# A minibinder on the helical face of PncC

The surface covered here belongs to the bacterial nicotinamide-nucleotide amidohydrolase PncC. It spans the C-terminal helix, a helix earlier in the chain and the loop at the N-terminus. A 69-residue minibinder lies across it, making contact mostly through its third helix.

Target sequence: MWKNIYTLSVAESCTGGLVQKLITDIPGSSNSFLGGVIAYSNALKKNLLNVSDTVLETEGAVSETCALQMAEGIKSLTKSTCSISITGIAGPDGGTAEKPVGTVCFGFIAAEKYWSKKQFFTGDREIIRIKAADFAILSLIQHLQGRNDN

Starting binder: MEEEIMTLEELEKILEKFMKKDPEFREKYEKLKKEAEKRGYTEYDWHMVAVLILLFLLYVAAEEEEEEQ

This is the structural model for those sequences.
């Protein structure tokens, strides 16, 4: 019997709600998925998710540190046990030499464990956003599956 | 040089494991697959499978934590 003890929240930026849409496409997802936000501006990252001004000013919104703060923020806001955050540059504009188009950072929290990833995806804007959504979902699966394969 | 986090073949293997292990998972998966086929969501087939596996793993992880306490 499916019971909802571990819960999930999501904070998206460049993916525009795609991760949350994919989750909510599954009937019954509300047993585990509590919801989330689309923090598409730095102001919303600060005001909704408590991302620090220092991180935004020094490392920028597309950084592993910002992604971790976004994941911490949405977990705290929703009282979930797990969270995923995504922040990146889907293009076609907005890239730099240091952070080219396709650079996406992820934050993850699963109970007491938190980690981050930085990835580079190729493709146009739609392809980059889809690849980022897939990576976010599969990364949490990989973590949780490793816990259960003891 | 990072490995790909998970391949479609690995995801299929996880799916088959859960289909055998848990009748409730199997029932939910078959219902979702039938709904997706009616809607023509072929581009989302693997997203549907991945999300269903994620939701199931969230459930199983919680059960293991309870047993350890």
């Amino acid at each position: 019997m499916w019971k909802n003890i571990y819960t999930l929240s999501v904070a998206e930026s460049c993916t525009g709600g795609l991760v949350q849409k994919l989750i909510t496409d599954i009937p019954g997802s509300s047993n585990s998925f509590l919801g989330g936000v689309i923090a598409y501006s730095n102001a919303l990252k600060k005001n909704l998710l408590n991302v620090s001004d220092t991180v935004l000013e020094t490392e920028g919104a597309v950084s592993e540190t910002c992604a971790l703060q976004m994941a911490e923020g949405i977990k705290s806001l929703t009282k979930s046990t797990c969270s995923i955050s995504i922040t990146g540059i889907a293009g076609p504009d907005g890239g730099t030499a240091e952070k080219p188009v396709g650079t996406v950072c992820f934050g993850f929290i699963a109970a007491e464990k938190y980690w981050s990833k930085k990835q580079f995806f190729t493709g146009d804007r739609e392809i980059i956003r889809i690849k980022a959504a897939d990576f976010a979902i599969l990364s949490l699966i990989q973590h949780l599956q490793g816990r259960n394969d003891n | 040089m990072e490995e790909e986090i998970m391949t479609l073949e690995e995801l299929e293997k996880i799916l088959e494991k859960f289909m055998k292990k848990d009748p409730e998972f199997r029932e939910k998966y078959e219902k979702l697959k039938k709904e997706a086929e009616k809607r023509g969501y072929t581009e989302y087939d693997w997203h549907m499978v991945a999300v269903l596996i994620l939701l199931f793993l969230l459930y199983v992880a919680a059960e293991e934590e309870e047993e350890e306490q």

Every structure and every effect on binding described here is computed, not measured. Each step mutates the template, meaning the best design so far, and mutations carry forward only when they improve on it. Mutated residues are always the binder's, and the residues they touch are the target's.

## The third helix and the leading loop

Q: Assume L52N and Y59F are introduced in step 1. In helix 3, Leu52 grazes target Trp2 and Ile26, while Tyr59 rests on Trp2. Is binding predicted to drop?

A: Yes, steeply, and the binder cannot be placed reliably. Asparagine may disturb a hydrophobic stretch of helix, or the tyrosine hydroxyl may matter.

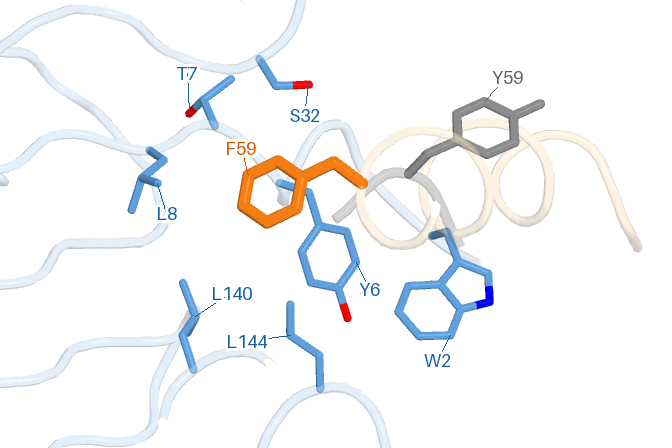
Y59F near target Trp2, Tyr6 and Ser32, with the old side chain gray, the new one orange and target residues blue. In every panel, a dashed line is a polar contact in that particular model; the text follows the consensus of the predictions, so the two can differ.

Q: Step 2 makes M6W, V51F and L54F. Loop residue Met6 touches target Leu138, Ile141 and Gln142. In helix 3, Val51 meets Leu22, Ile23 and Ile26, and Leu54 meets Leu140 and Ile141. How should this variant rank?

A: Far below the template, with no dependable predicted complex. Three larger aromatic side chains probably overcrowd the interface.

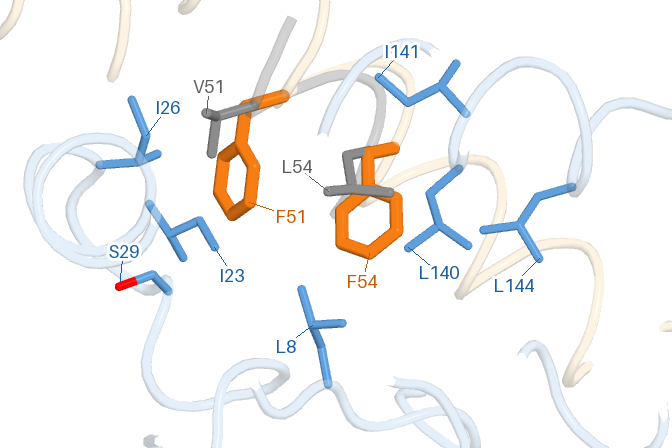
V51F and L54F with target Ile23, Ile26, Leu140 and Ile141.

Q: Are L58E, Y59L and E65D favourable in step 3? Leu58 lies against target Tyr6 and Leu144, Tyr59 covers Trp2, and Glu65 hydrogen-bonds to Tyr6.

A: No, the prediction is strongly unfavourable, and the docking becomes uncertain. A charge at the hydrophobic Leu58 site is a plausible cause.

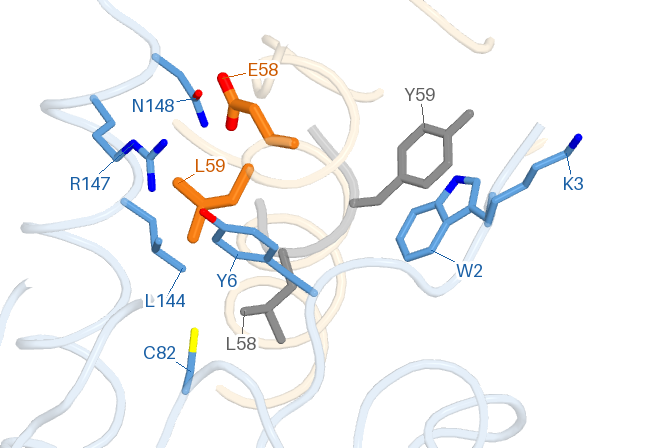
L58E and Y59L, overlaid on the earlier pose, near target Trp2, Tyr6 and Leu144.

Q: Is step 4, M6Y with E63W, bad news for binding? Met6 sits on target Leu138, Ile141 and Gln142, while Glu63 in helix 3 has no lasting partner.

A: Yes, predicted binding weakens. Binder Tyr6 loses Leu138 but hydrogen-bonds to Gln145, and Trp63 stays unengaged. The polar bond may not repay the lost hydrophobic contact.

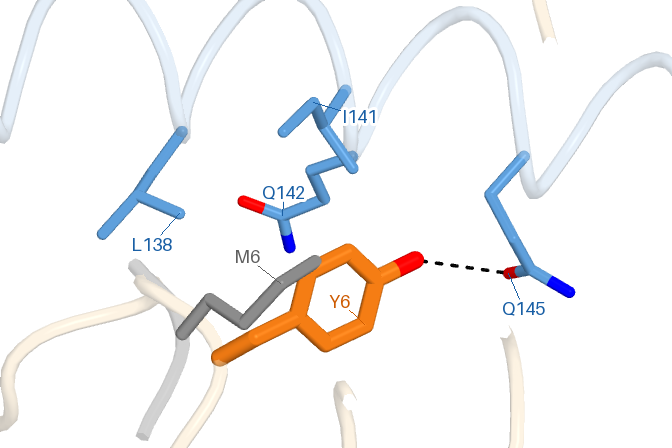
M6Y beside target Leu138, Ile141, Gln142 and Gln145.

Q: In step 5, if M1F, H47R and V60A are the only differences, does binding stay the same? Met1 is free of the target. In helix 3, His47 touches target Leu22 and hydrogen-bonds to Asp134, and Val60 brushes Asn148.

A: No, it is predicted to increase, and this becomes the template. Arg47 keeps Leu22 and forms a salt bridge with Asp134, Phe1 finds Phe135, and Ala60 still brushes Asn148. Both the charge pairing and the aromatic contact could contribute.

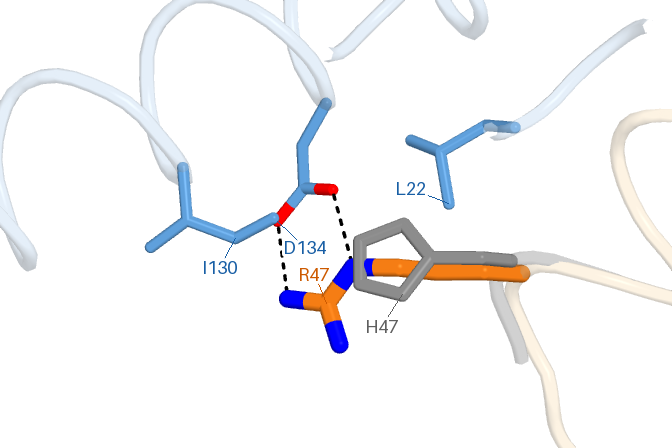
H47R with target Leu22, Ile130 and Asp134.

## Along the target's C-terminal helix

Q: What do L54Y and E66V do to affinity in step 6? Leu54 nestles against target Leu140 and Ile141, and Glu66, late in helix 3, makes no regular contact.

A: They lower predicted affinity sharply. The binder shifts, neither new residue engages, and binder Val51 loses target Ile23. Tyrosine is probably too large or too polar for this site.

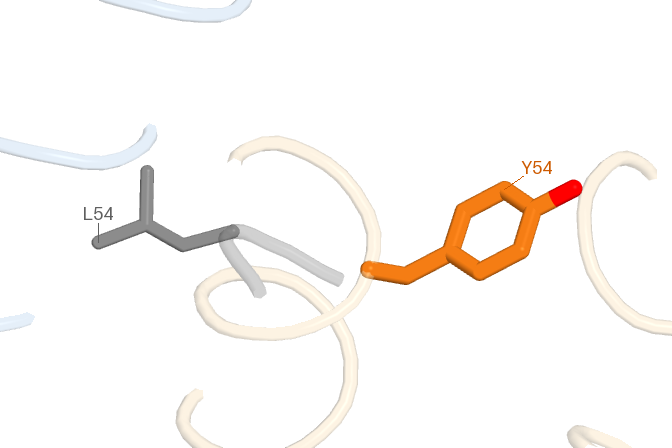
L54Y, with the old binder overlaid on the new pose and no target residue near enough to draw.

Q: Suppose step 7 introduces I53W and L58R. Ile53 skims target Ile141, and Leu58 contacts Tyr6, Leu8 and Leu144. Is binding expected to fall?

A: Yes, a large fall is predicted, with no trustworthy placement. Arginine likely suits these nonpolar neighbours poorly, though the bulky tryptophan may also interfere.

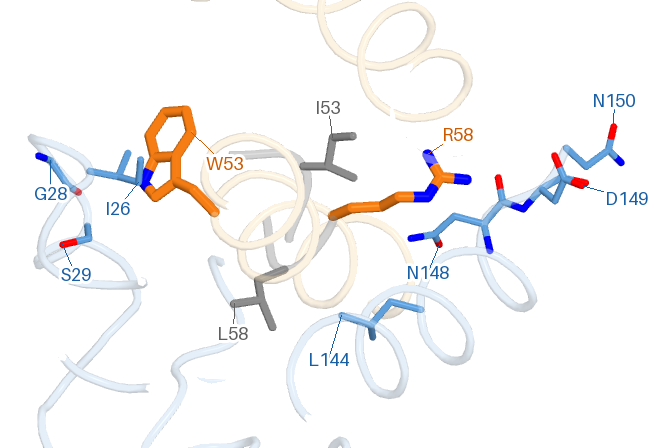
L58R and I53W, overlaid on the earlier pose, with target Ile26, Ser29, Leu144 and Asn148.

Q: Where should step 8, with I5P, L52N and A61V, rank? The binder's loop residue Ile5 lies on target Phe135 and Leu138, Leu52 grazes Ile26, and Ala61 touches Tyr6.

A: Below the template in predicted binding. Pro5 retains only a faint touch on Leu138, Asn52 has no partner, and Val61 stays on Tyr6, which loses its hydrogen bond to binder Glu65. Poorer loop packing may be part of the cost.

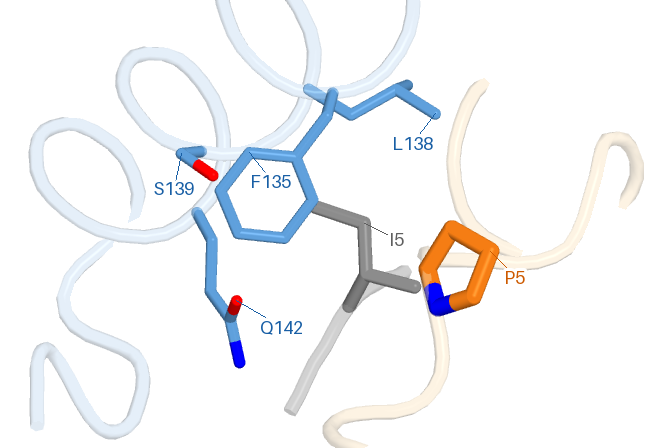
I5P near target Phe135, Leu138, Ser139 and Gln142.

Q: Is I5L with A62G a favourable change in step 9? Binder Ile5 contacts target Phe135 and Leu138, and Ala62 in helix 3 contacts target Ile5 and Tyr6.

A: It is predicted to be neutral, so the template stays. Leu5 keeps both partners, suggesting that a similar aliphatic side chain serves here. Gly62 gives up its contacts at no evident net cost.

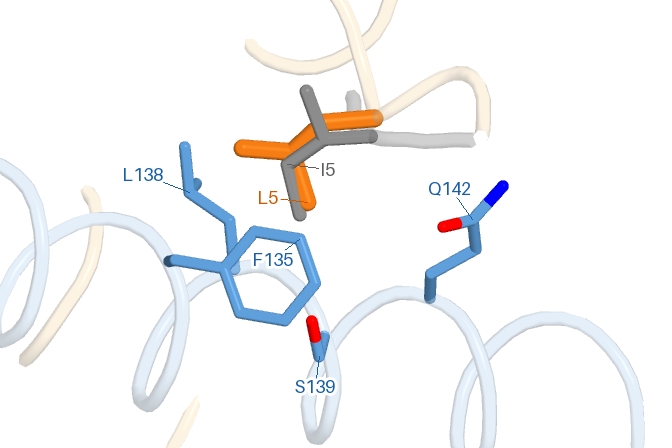
I5L near target Phe135, Leu138, Ser139 and Gln142.

Q: Do L11W, L54F and L58I spell trouble in step 10? Leu11 in helix 1 just reaches target Leu138 and Ile141. Leu54 meets Leu140 and Ile141, and Leu58 meets Tyr6, Leu8 and Leu144.

A: Yes, predicted binding is far poorer, and no clear arrangement emerges. All three replacements are hydrophobic, so size and shape probably matter too.

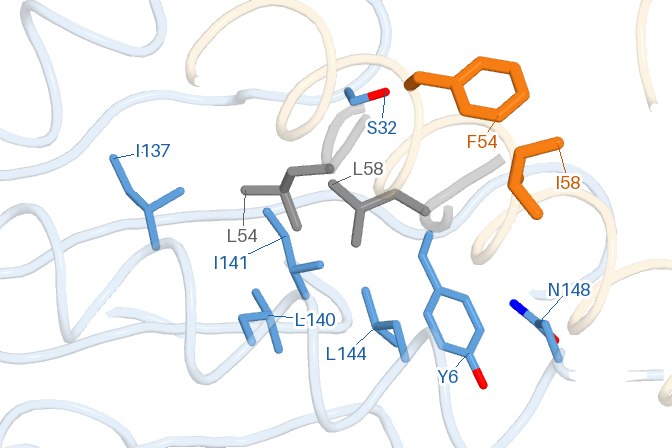
L58I and L54F, overlaid on the earlier pose, with target Tyr6, Leu140, Ile141 and Leu144.

Q: With only A50V, L54I and Y59D changed in step 11, does binding hold level? Ala50 skims target Ile137, Leu138 and Ile141, Leu54 contacts Leu140 and Ile141, and Tyr59 now rests on target Ile5.

A: No, it is predicted to decrease. Val50 and Ile54 both press on Ile137 and Ile141, but binder Leu57 loses Ile141, and Asp59 only grazes Asn4 and Ser32. Losing the ring, or adding β-branched residues to a helix, may outweigh the new packing.

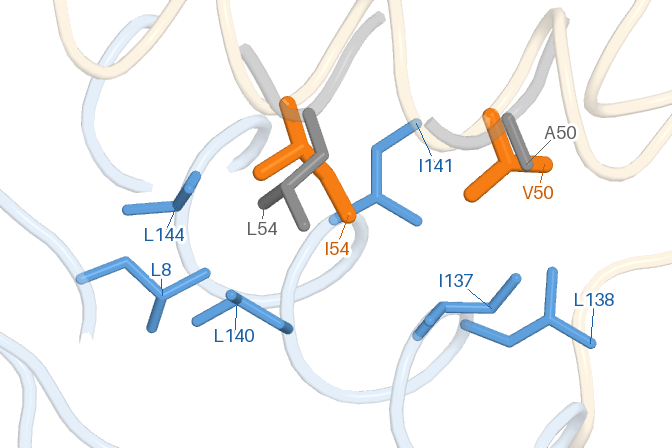
L54I and A50V with target Ile137, Leu138, Leu140 and Ile141.

## The flanking helices and the leading loop

Q: What happens to affinity with L32F and E66Y in step 12? Leu32 in helix 2 leans on target Ile26 and Pro27, while Glu66 has no stable partner.

A: Predicted affinity goes down. Neither ring settles on the target, so the lost leucine contact is the likelier explanation.

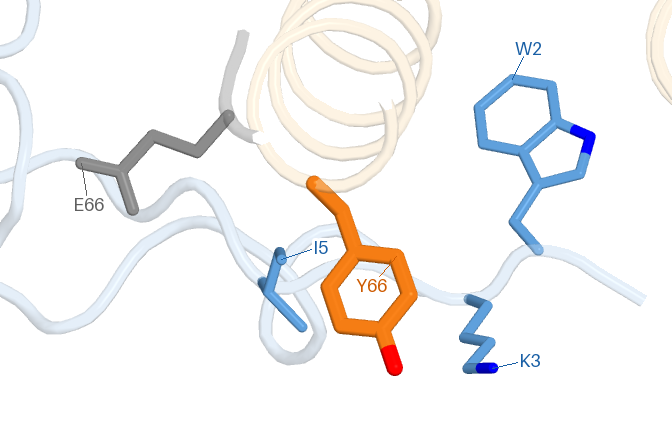
E66Y with target Trp2, Lys3 and Ile5.

Q: Assume M6W, L11F and L57Y for step 13. Met6 touches target Leu138, Ile141 and Gln142, Leu11 brushes the first two, and Leu57 lies along Ile141, Leu144 and Gln145. Is a drop predicted?

A: Yes. Trp6 keeps the same partners, Phe11 remains marginal and Tyr57 adds Asn148, but the binder shifts, separating its Tyr59 and Glu65 from target Ile5 and Tyr6. Extra bulk may lever that end away.

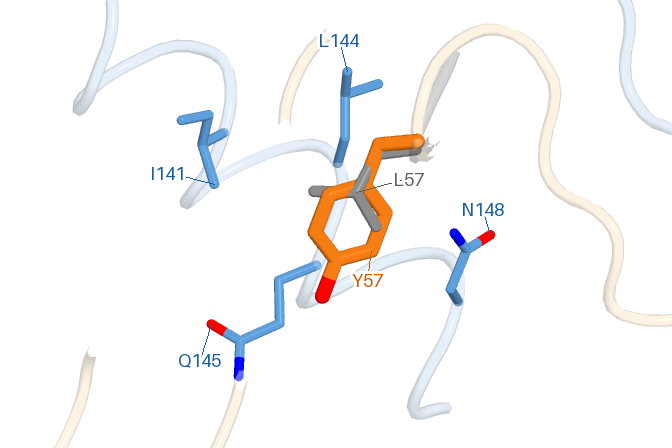
L57Y against target Ile141, Leu144, Gln145 and Asn148.

Q: How should step 14, M6P with E63K, rank? Met6 again starts on target Leu138, Ile141 and Gln142, and Glu63 is unengaged.

A: Above the template in predicted binding, so it takes over. Pro6 keeps Leu138 and Gln142, while binder Glu4 now reaches target Lys117 and Phe135 and hydrogen-bonds to Gln119. Proline may stiffen the loop in a useful shape. Lys63 has no steady partner, but could ease repulsion in the binder's acidic tail.

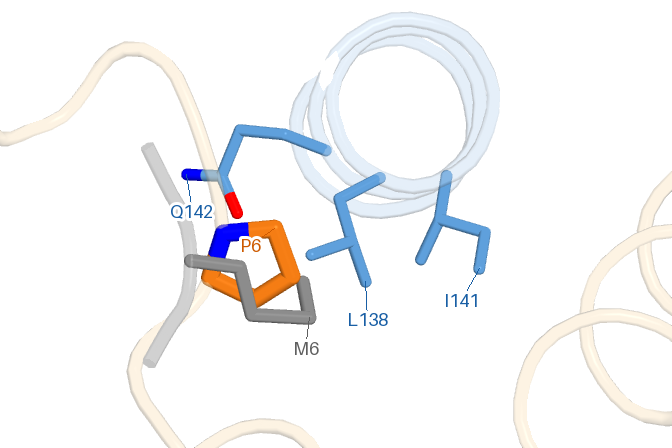
M6P beside target Leu138, Ile141 and Gln142.

## Toward the target's chain ends

Q: Are E2P, A62G and E64R favourable in step 15? Glu2 in the loop and Glu64 in helix 3 lack regular contacts, and Ala62 now grazes target Lys3 and Asn4.

A: No, they are predicted to be unfavourable. Pro2 and Arg64 find no partner, Gly62 skims target Ile5 and Tyr6, and binder Glu4 loses its recent contacts. This additional proline may misdirect the loop.

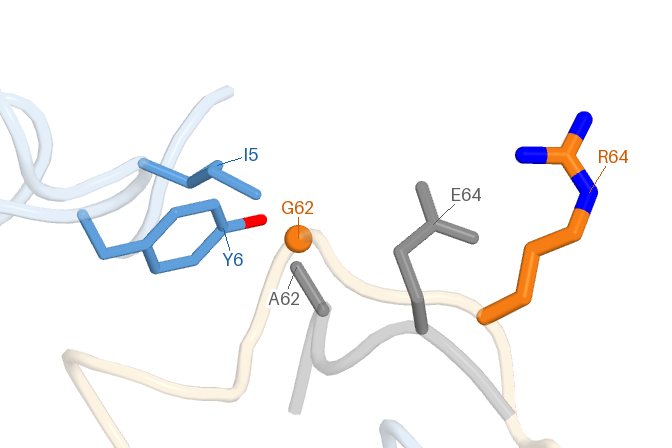
A62G and E64R near target Ile5 and Tyr6, with the old binder overlaid on the new pose.

Q: Are I14L, K31E and A62G bad news in step 16? Ile14 in helix 1 touches target Gln145, Lys31 in helix 2 is unengaged, and Ala62 grazes Lys3 and Asn4.

A: Yes, modelled binding declines. Leu14 keeps Gln145, Glu31 stays free and Gly62 remains marginal, while binder Met48 loses target Leu22 and Asp25. The contacts do not reveal which mutation is responsible.

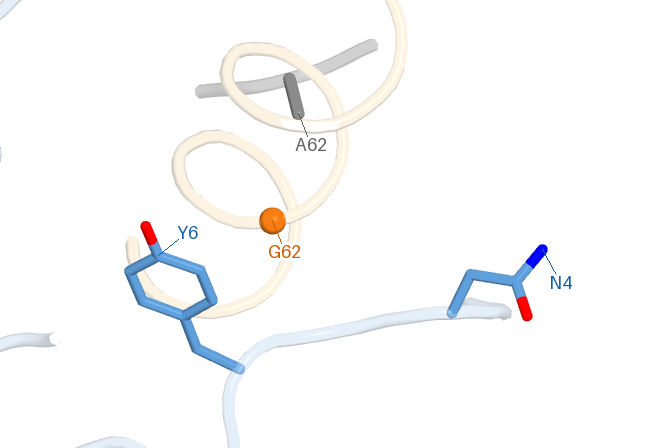
A62G near target Asn4 and Tyr6, with the old binder overlaid on the new pose.

Q: If step 17 changes only E4D, R47F and Y59E, is binding unchanged? Glu4 pairs with target Lys117 and contacts Gln119 and Phe135. Arg47 pairs with Asp134 and touches Leu22 and Ile130, and Tyr59 rests on target Ile5.

A: No, it is predicted to decrease greatly. The shorter Asp4 disengages, Phe47 keeps its neighbours without the salt bridge, and Glu59 merely brushes Asn31 and Ser32. Losing both charge pairs probably contributes.

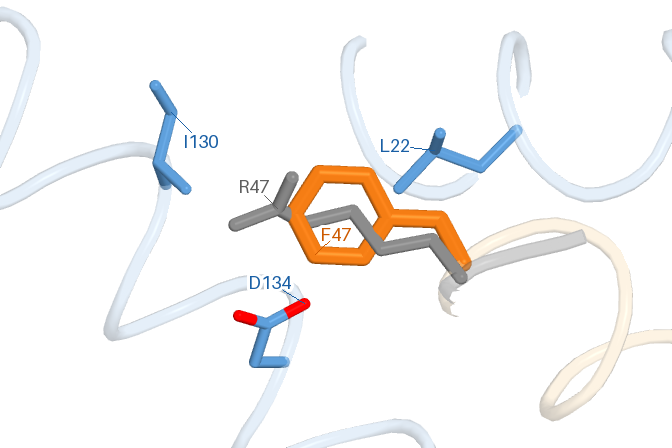
R47F with target Leu22, Ile130 and Asp134.

Q: What do L54D, L58M and E64V do to affinity in step 18? Leu54 sits on target Leu140 and Ile141. Leu58 contacts Tyr6, Leu8, Ser32 and Leu144, with a backbone hydrogen bond to Tyr6. Glu64 is free.

A: They lower computed affinity drastically, leaving the binder's position unresolved. Burying aspartate among hydrocarbon side chains is the most obvious suspect.

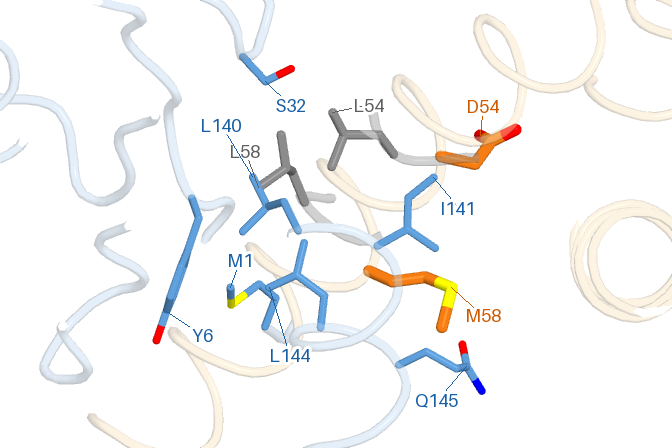
L58M and L54D, overlaid on the earlier pose, with target Tyr6, Leu140, Ile141 and Leu144.

Q: Suppose step 19 combines I14L, A61V and E64R. Ile14 touches target Gln145, while neither Ala61 nor Glu64 has a lasting partner in this template. Is binding predicted to drop?

A: No, it is predicted to rise, and all three are kept. Leu14 stays on Gln145, Val61 fits among Tyr6, Leu144, Arg147 and Asn148, and Arg64 hydrogen-bonds to the backbone of Asn148, Asp149 and Asn150. Binder Lys17 also gains a salt bridge with Asp149. Each mutation has appeared in a losing variant, so context seems to matter: Val61 and Arg64 may secure the target's tail together.

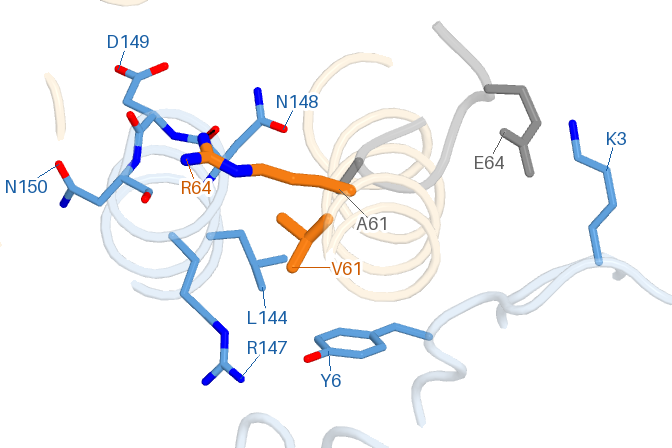
A61V and E64R with target Tyr6, Leu144 and Arg147 through Asn150.

## The whole interface

Step 19 gives the best design overall, carrying M1F, M6P, I14L, H47R, V60A, A61V, E63K and E64R. It is predicted to bind far better than the start, through a confidently modelled interface.

Final binder: FEEEIPTLEELEKLLEKFMKKDPEFREKYEKLKKEAEKRGYTEYDWRMVAVLILLFLLYAVAKREEEEQ

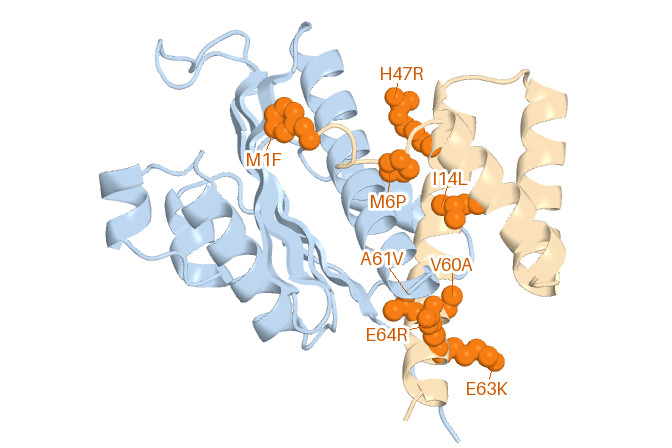
The final complex, with the target pale blue, the binder pale orange and side chains that differ from the start as orange spheres.

Because no mutation is tested alone, the preferences at single positions are inferences. The predictions favour an aliphatic core on binder helix 3: Val51 against target Leu22, Ile23 and Ile26, Leu54 against Leu140 and Ile141, and Leu58 against Tyr6, Leu8 and Leu144. Every variant replacing either leucine fares worse, even with isoleucine.

Around that core, they favour binder Arg47 facing target Asp134, and a loop with Glu4 reaching target Lys117, isoleucine or leucine at position 5 and proline at 6. At the other end, they favour binder Val61 together with Arg64 against the target's tail. They argue against replacing binder Leu32 or Tyr59, against large rings at position 6, and most strongly against charge at 54 or 58 and aromatic bulk at 54.